Recognition of the bacterial UPF0311 protein G7Y85_06995 by a minibinder

A surface assembled from loops, strands and a stretch of helix poses an awkward problem for a helical partner. Side chains that project at regular intervals must fit an irregular contour, and any polar group that loses its water on binding needs something in return. The bacterial UPF0311 protein G7Y85_06995 presented such a surface to a minibinder of 65 residues. All structures and binding outcomes described here came from computation rather than measurement.

The target sequence was: MPRLESEFLCAMHATLQAPPEVIGPTPEGIRVNFYVTGGTLDGPRLKGRLRAVGADFFTLRRDGVGELDVRTTIETDDGALIYVQYHGVGDLGEQGYERFLAGELPPRVALQTGPRFSSAHPDYQWLHRLYCVGRGEVDMQTFEVRYDIHALR

The starting binder sequence was: MSGEELRAEARKQVKIAIFFVQFKMQFYELNAKFGDSEEMRRESRRILRILRRLLRALQRIQAAL

In silico complex, binder last:
């Protein structure tokens, strides 16, 4: 099997509400909502801002793995609206659940995601044909998230 | 490091501390109401009082910077 190949799509920088909205422990894990307050996207075919809507509807599992469930909106420099949806994981370590329940945040968490994009704008229909991966990090001191997003070839 | 740079760093660290205290308070508020034992609920209320005092102190420092 040949190795995976990908093409850089964009860099994404998001800012989040601080502190986040803590729902607390549920049967699914510790539920927390990280609301998006803004951000930017910058790539050769995709440039714009994150609108201050949407959230990561995050759940931290008892094994310390965080499950991301994100929905947000891009507004491109040329006026398109693009719906973004993704799932992903962030590993807080084996002690992550207990530390998080005690209100202890790791300073940074590496994130791996699968972003999907959709838009009615005619110039962005090509987004619907992509399968994307994002690698990034959240800074828990500034509540900023950064991703490099690639499309598979 | 200049005095302006030191003040800017202090503002950053105070903001981080305020966030951390507010984040912890959310968990203790839940445990104060819904903790499994009366001991847990009582201890959570005690810690909340401490955190509220700390938050107020941090906010005064923030306002002075």
């Amino acid at each position: 099997m040949p190795r995976l190949e990908s093409e850089f799509l964009c860099a994404m920088h998001a800012t989040l509400q601080a502190p986040p909205e803590v729902i607390g422990p549920t049967p699914e894990g510790i539920r927390v909502n990280f609301y998006v307050t803004g951000g930017t996207l910058d790539g050769p075919r995709l440039k714009g801002r994150l609108r201050a809507v949407g959230a990561d509807f995050f759940t931290l599992r008892r094994d310390g793995v965080g499950e991301l469930d994100v929905r947000t909106t891009i507004e491109t420099d040329d006026g398109a609206l693009i719906y973004v949806q993704y799932h992903g994981v962030g590993d807080l370590g084996e002690q992550g659940y207990e530390r998080f329940l005690a209100g202890e945040l790791p300073p940074r968490v590496a994130l791996q995601t699968g972003p999907r994009f959709s838009s009615a704008h005619p110039d962005y229909q090509w987004l619907h044909r992509l399968y994307c991966v994002g690698r990034g990090e959240v800074d828990m001191q500034t509540f900023e998230v950064r991703y490099d997003i690639h499309a598979l070839r | 490091m200049s005095g302006e740079e030191l003040r800017a760093e202090a503002r950053k660290q105070v903001k981080i501390a305020i966030f951390f205290v507010q984040f912890k308070m959310q968990f203790y508020e839940l445990n104060a109401k819904f903790g499994d034992s009366e001991e847990m609920r009582r201890e959570s209320r005690r810690i909340l009082r401490i955190l509220r005092r700390l938050l107020r102190a941090l906010q005064r420092i923030q306002a002075a910077l």

Each mutant was made from the running best and compared with it. At first the running best was the starting design, which could not be placed on the target with confidence.

Leu30Phe, in the binder's first helix, was predicted to destabilize the complex. The mutation exchanged a branched aliphatic side chain for a larger, flat ring. Neither version had a reliable binding geometry, so no contact could account for the loss, and leucine was kept.

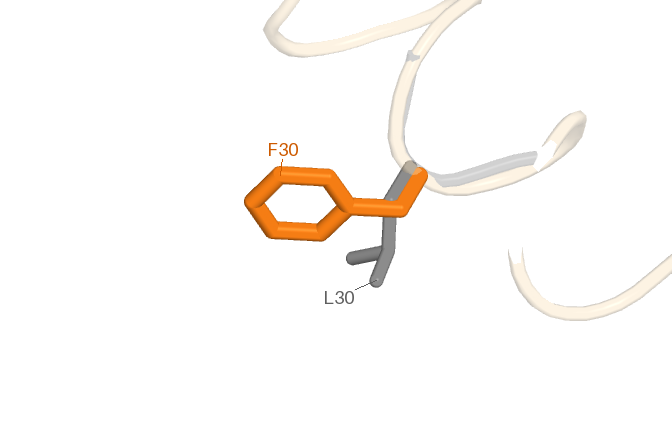
Leu30Phe is shown with the old binder laid onto the new pose, the old side chain gray and the new one orange, and no target residue (blue in other close-ups) near enough to draw. Dashes in these pictures mark polar contacts in a single prediction; only those that persist from model to model count as bonds in the text.

Ile16Ser + Phe27Leu was expected neither to help nor to hurt. Both mutations reduced the nonpolar bulk of the first helix, one introducing a small hydroxyl-bearing side chain and the other removing a ring. The binder's placement remained uncertain, so the result said little about either position, and the starting design stayed the running best.

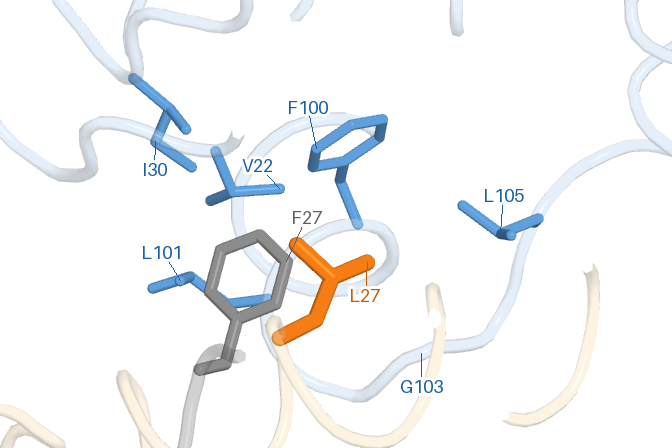
Phe27Leu is shown with target Val22, Ile30, Phe100, Leu101, Gly103 and Leu105.

Asn31Tyr was predicted to stabilize the complex greatly. The binder now took up a well-defined position, in which Tyr31, on the first helix, lay against target Leu101 and formed a hydrogen bond to its backbone. Tyrosine reaches farther than asparagine and carries its polar group at the end of a ring, which probably let it satisfy the backbone while covering nonpolar surface. This mutant became the running best.

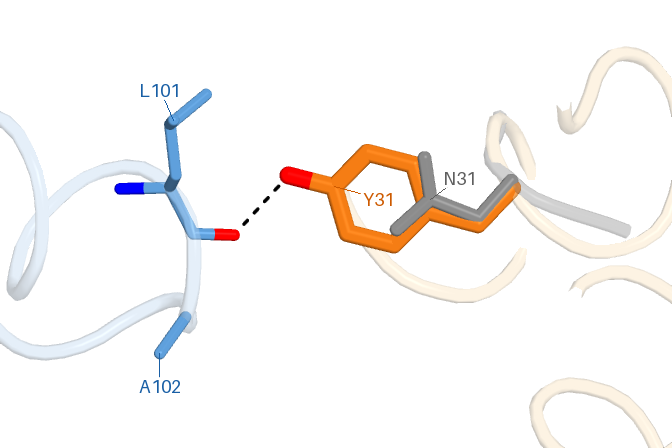
Asn31Tyr is shown beside target Leu101 and Ala102.

Phe19Thr was expected to help. Binder Phe19, on the first helix, had touched target Ala18, Pro19, Pro20, Leu105, Met140 and Phe143. Threonine kept only Ala18, Pro19 and Phe143, and neighboring binder Phe20 lost its contact with target Met140. The lost contacts did not themselves explain a gain, but the ring may have been too bulky to let the rest of the helix settle well. Thr19 was carried forward with Tyr31.

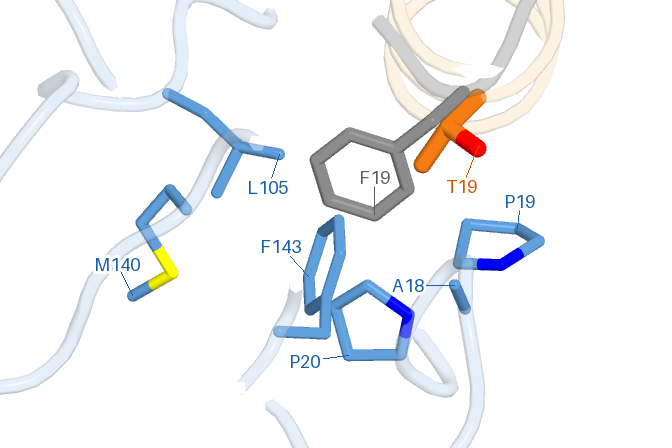
Phe19Thr is shown among target Ala18, Pro19, Pro20, Leu105, Met140 and Phe143.

For Phe23Tyr + Phe27Met, the prediction was a strongly destabilized complex. These binder phenylalanines, a turn apart on the first helix, had covered a largely nonpolar patch: Phe23 met target Pro20, Val22, Phe100, Gly103 and Leu105, while Phe27 met target Val22, Ile30, Phe100, Leu101 and Gly103. Tyrosine lost Pro20, methionine retained only Leu101, and binder Ile16 parted from target Gln141. A hydroxyl is costly to bury and a flexible chain costly to immobilize, so either mutation could have contributed. Neither was kept.

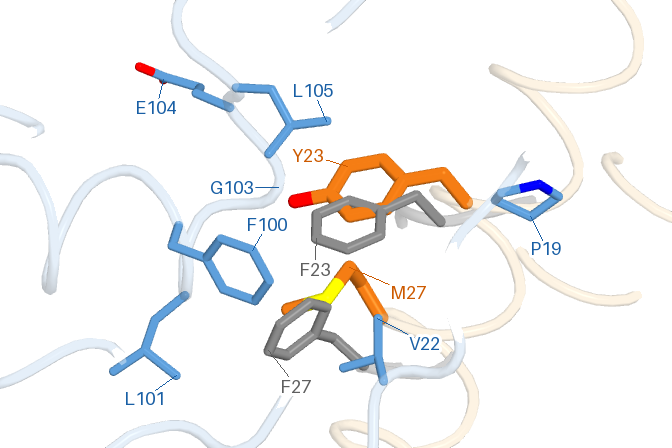
Phe23Tyr + Phe27Met is shown with target Pro19, Val22, Phe100, Leu101, Gly103, Glu104 and Leu105.

Phe27Ile left the predicted stability about the same. Of the target residues that the ring had reached, isoleucine touched only Phe100. Binder Phe23 also lost target Pro20, and binder Lys24 moved its hydrogen bond from the backbone of target Ala102 to that of Gly103. A branched hydrocarbon apparently served about as well as a ring at position 27, despite its narrower reach. The running best retained phenylalanine.

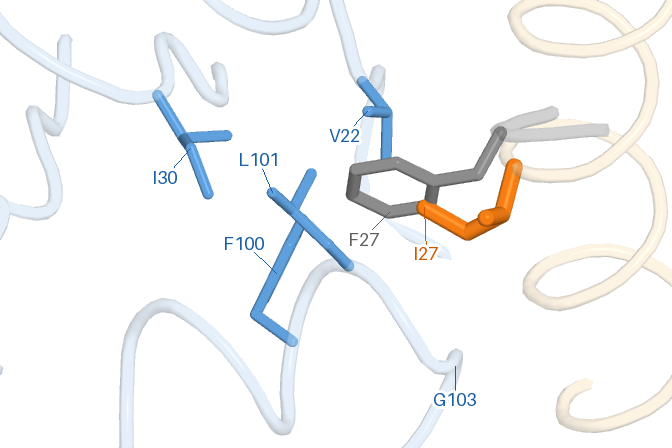
Phe27Ile is shown with target Val22, Ile30, Phe100, Leu101 and Gly103.

Phe23Pro was expected to hurt severely. The ring that had spanned the target from Pro20 and Val22 to Phe100, Gly103 and Leu105 was gone, and the binder could no longer be placed reliably. Proline also lacks the amide hydrogen needed within a helix, so the damage may have reflected a distorted backbone as well as lost packing. The mutation was dropped.

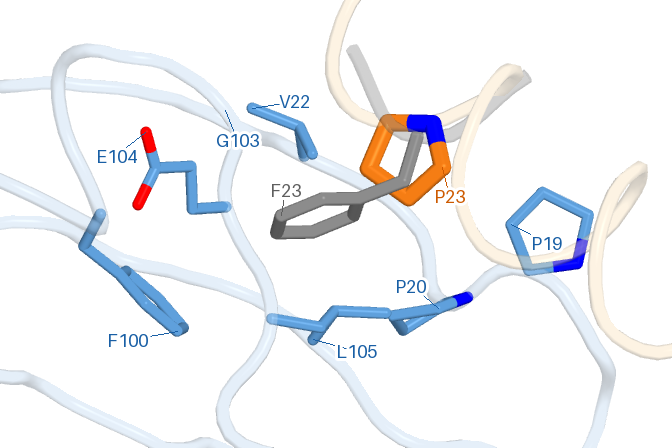
Phe23Pro is shown laid onto the earlier design's pose, with target Pro19, Pro20, Val22, Phe100, Gly103, Glu104 and Leu105.

Met40Gln made no appreciable difference to the prediction. Position 40 lay in the binder's second helix, and neither methionine nor the more polar glutamine made a lasting contact with the target, which probably explained the indifference. The running best was unchanged.

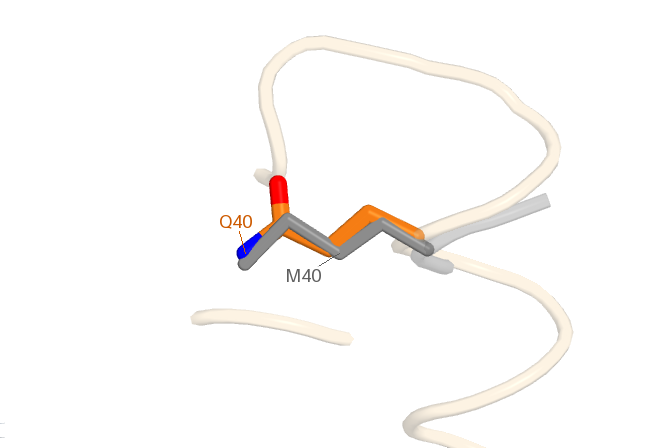
Met40Gln is shown with no target residue close enough to be drawn.

Phe23Val + Phe27Asn was predicted to destabilize the complex greatly. Both binder rings had rested on target Val22, Phe100 and Gly103, and without them no dependable binding geometry remained. Valine was probably too short to fill the space left at position 23, and asparagine too polar for the surface facing position 27, although their effects could not be separated. Both phenylalanines stayed.

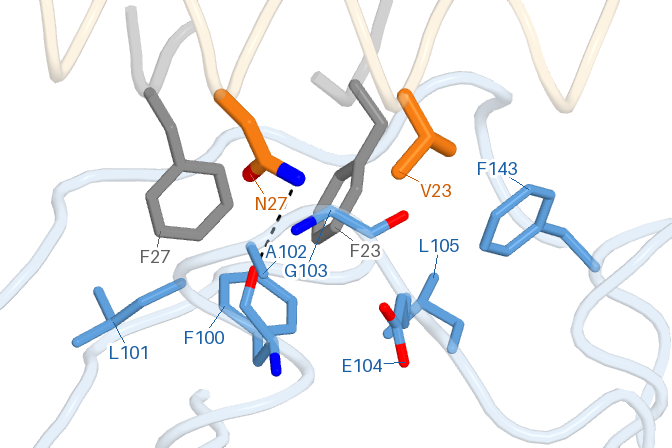
Phe23Val + Phe27Asn is shown with target residues Phe100 through Leu105 and Phe143.

With Gln22Met, the complex was expected to be about as stable as before. Binder Gln22, on the first helix, leaned against target Pro19, and methionine did the same. The contact seemed not to need the amide, since a nonpolar chain of similar length could supply it. Glutamine remained in the running best.

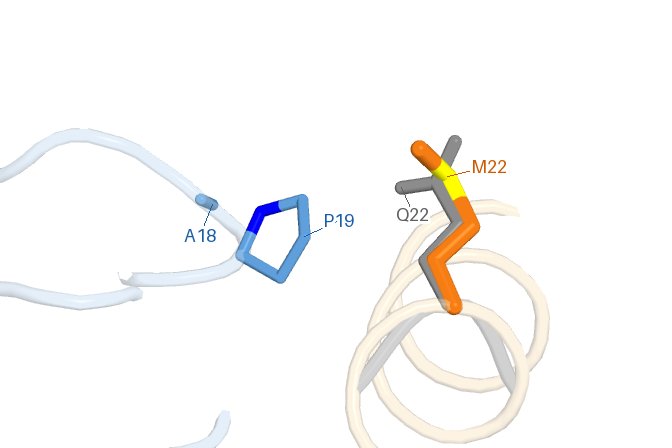
Gln22Met is shown beside target Ala18 and Pro19.

Thr19Val + Phe20Gln was predicted to stabilize the complex. Valine has nearly the shape of threonine, with a methyl in place of the hydroxyl, and it kept the contacts with target Ala18, Pro19 and Phe143. Binder Phe20 had lain against target Leu105, whereas Gln20 only grazed target Gly103. Valine may have better matched its nonpolar neighbors, or glutamine may have relieved crowding at the edge of the interface, but neither mutation was tested alone. Both were carried into the new running best.

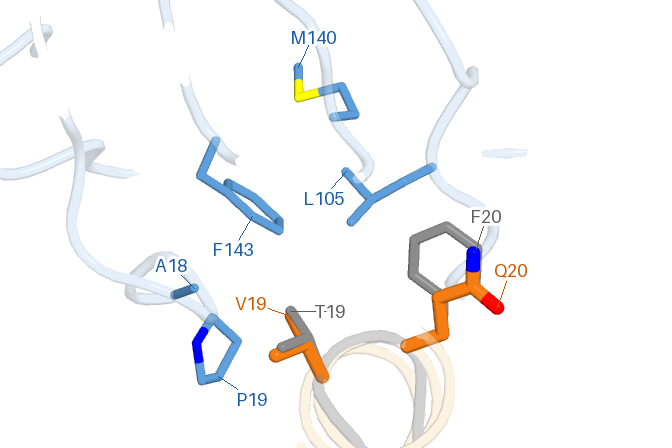
Thr19Val + Phe20Gln is shown with target Ala18, Pro19, Leu105, Met140 and Phe143.

Ser44Ala was expected to have essentially no effect. Alanine generally suits a helix better than serine does, but this position on the binder's second helix had no persistent contact with the target in either form. The mutation was not adopted.

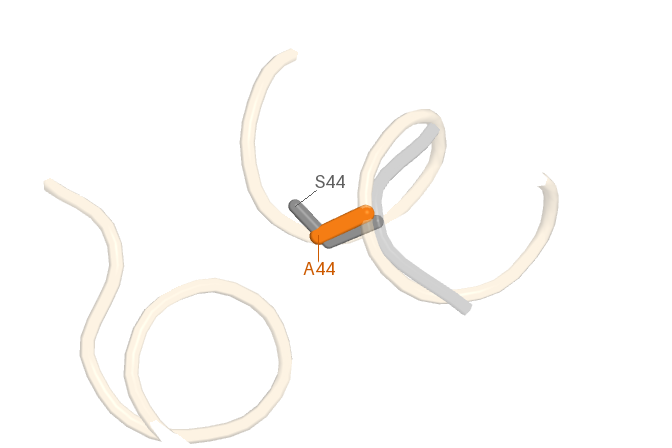
Ser44Ala is shown without target residues, none being near enough to draw.

Gln22Arg + Phe23Tyr was expected to hurt. Arginine preserved the contact with target Pro19. Tyrosine kept target Pro20, Val22, Gly103 and Leu105 and added Pro19, but lost Phe100. Its hydroxyl may have displaced the ring within the nonpolar patch, an idea consistent with the earlier Tyr23 mutant. Tyrosine had a companion mutation on both occasions, however, and here the new charge at position 22 could also have carried a cost. The pair was set aside.

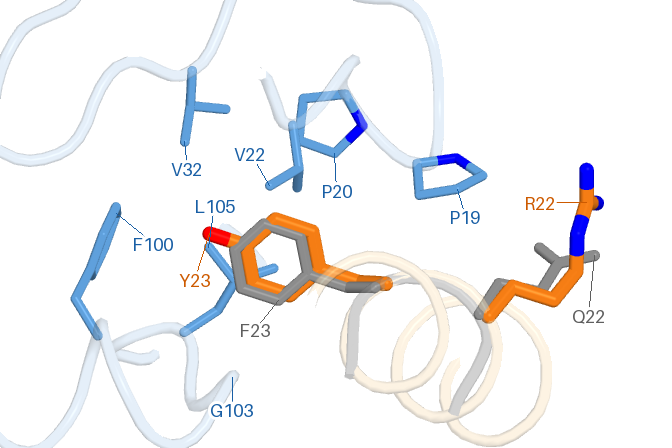
Gln22Arg + Phe23Tyr is shown among target Pro19, Pro20, Val22, Val32, Phe100, Gly103 and Leu105.

Ile16Tyr + Gln26Val was predicted to destabilize the complex by a wide margin. Binder Ile16 had touched target Gln141, and tyrosine extended this to target Pro107 and Met140 while hydrogen bonding to the backbone of Leu105. Binder Gln20 also gained a bond to that backbone and binder Phe23 reached target Glu104, although binder Val19 lost target Ala18. Farther along the first helix, Gln26 had formed hydrogen bonds to the backbone of target Pro20 and Val22, whereas valine merely rested against Val22. Losing those bonds may have outweighed all the additions, though the bulky tyrosine could have done harm too. Neither mutation was retained.

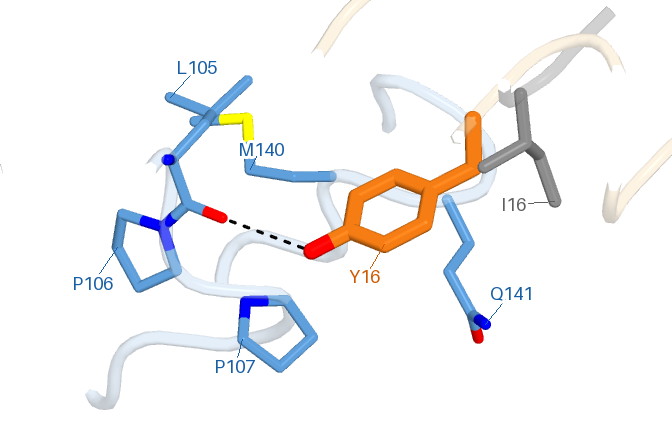
Ile16Tyr is shown with target Leu105, Pro106, Pro107, Met140 and Gln141.

Val19Ile + Tyr31Leu was expected to hurt greatly. Isoleucine met target Ala18, Pro19 and Phe143, just as valine had. Leucine, lacking a hydroxyl, lost the hydrogen bond to the backbone of target Leu101 and made no consistent contact in its place, while binder Lys24 lost its bond to the backbone of target Ala102. Together with the earlier gain from Asn31Tyr, this pointed to position 31 as the likelier cause, without excluding a cost from the extra bulk at position 19. The running best stood.

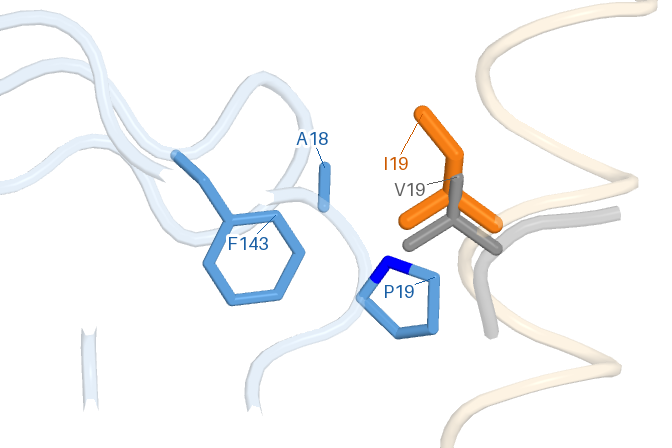
Val19Ile is shown beside target Ala18, Pro19 and Phe143.

For Phe27Asp, a large destabilization was predicted. The ring's contacts with target Val22, Ile30, Phe100, Leu101 and Gly103 gave way to an uncertain placement of the whole binder. A carboxylate is expensive to strip of water, and these residues offered no opposite charge in compensation. Since isoleucine had been tolerated here, the loss of nonpolar character probably mattered more than the loss of the ring. Phenylalanine was kept.

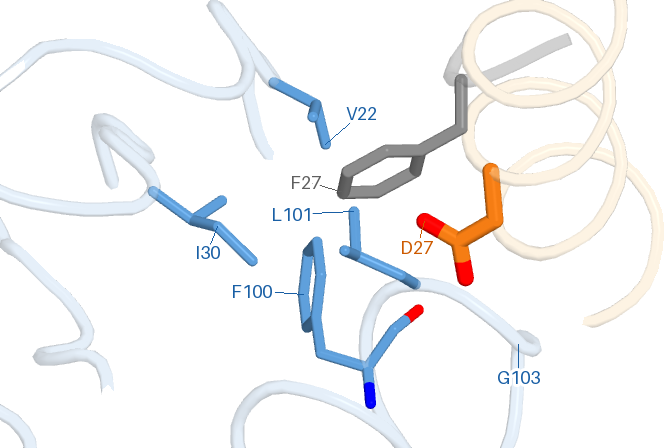
Phe27Asp is shown with target Val22, Ile30, Phe100, Leu101 and Gly103.

Gln26Ile was predicted to destabilize the complex severely. Isoleucine touched target Pro19 and Val22 but could not reproduce glutamine's hydrogen bonds to the backbone of target Pro20 and Val22, and binder Phe27 lost target Ile30. This mutant isolated position 26 and agreed with the earlier one containing Val26. A branched hydrocarbon probably left the target's backbone groups covered but without a partner, a cost that added packing did not repay. The mutation was rejected.

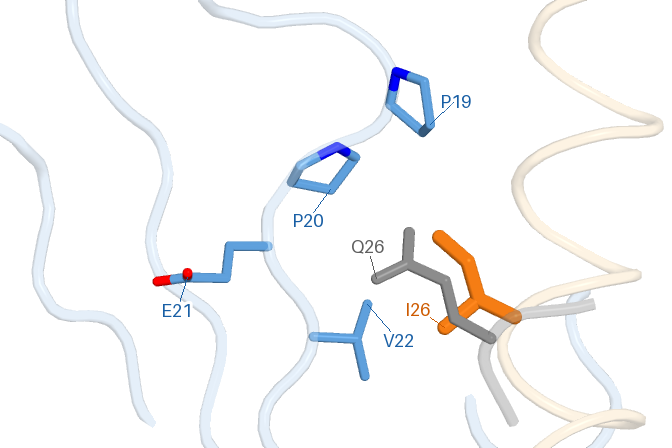
Gln26Ile is shown with target Pro19, Pro20, Glu21 and Val22.

The best design overall differed from the start by Phe19Val + Phe20Gln + Asn31Tyr. It was predicted to form a far more stable complex, with a confidently modelled interface built on the binder's first helix.

Its sequence was: MSGEELRAEARKQVKIAIVQVQFKMQFYELYAKFGDSEEMRRESRRILRILRRLLRALQRIQAAL

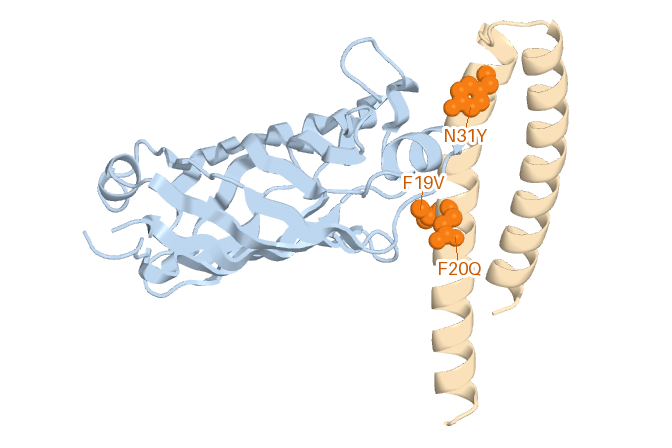
The whole final complex is shown with the target pale blue, the binder pale orange and the side chains that differ from the start as orange spheres.

The predictions for this target favored a helix that combined nonpolar packing with hydrogen bonds to the target's backbone. Binder positions 23 and 27 covered the patch around target Val22, Phe100 and Gly103, with phenylalanine preferred at 23 and either phenylalanine or isoleucine serving at 27. Binder Gln26 bonded to the backbone of target Pro20 and Val22, and binder Tyr31 to that of target Leu101, so both positions appeared to need a polar group with sufficient reach. Binder Lys24 added a bond to the backbone of target Ala102, though it was never varied.

Around this core, the predictions favored a compact side chain such as valine at binder position 19, facing target Ala18, Pro19 and Phe143, with glutamine beside it at position 20. Binder Ile16 lay against target Gln141, binder position 22 accepted glutamine or methionine, and the positions tried in the second helix mattered little. The changes to avoid were a large ring at 19, proline at 23, a branched hydrocarbon at 26 and a negative charge at 27. Paired mutations also cast doubt on tyrosine or valine at 23, methionine or asparagine at 27, and leucine at 31.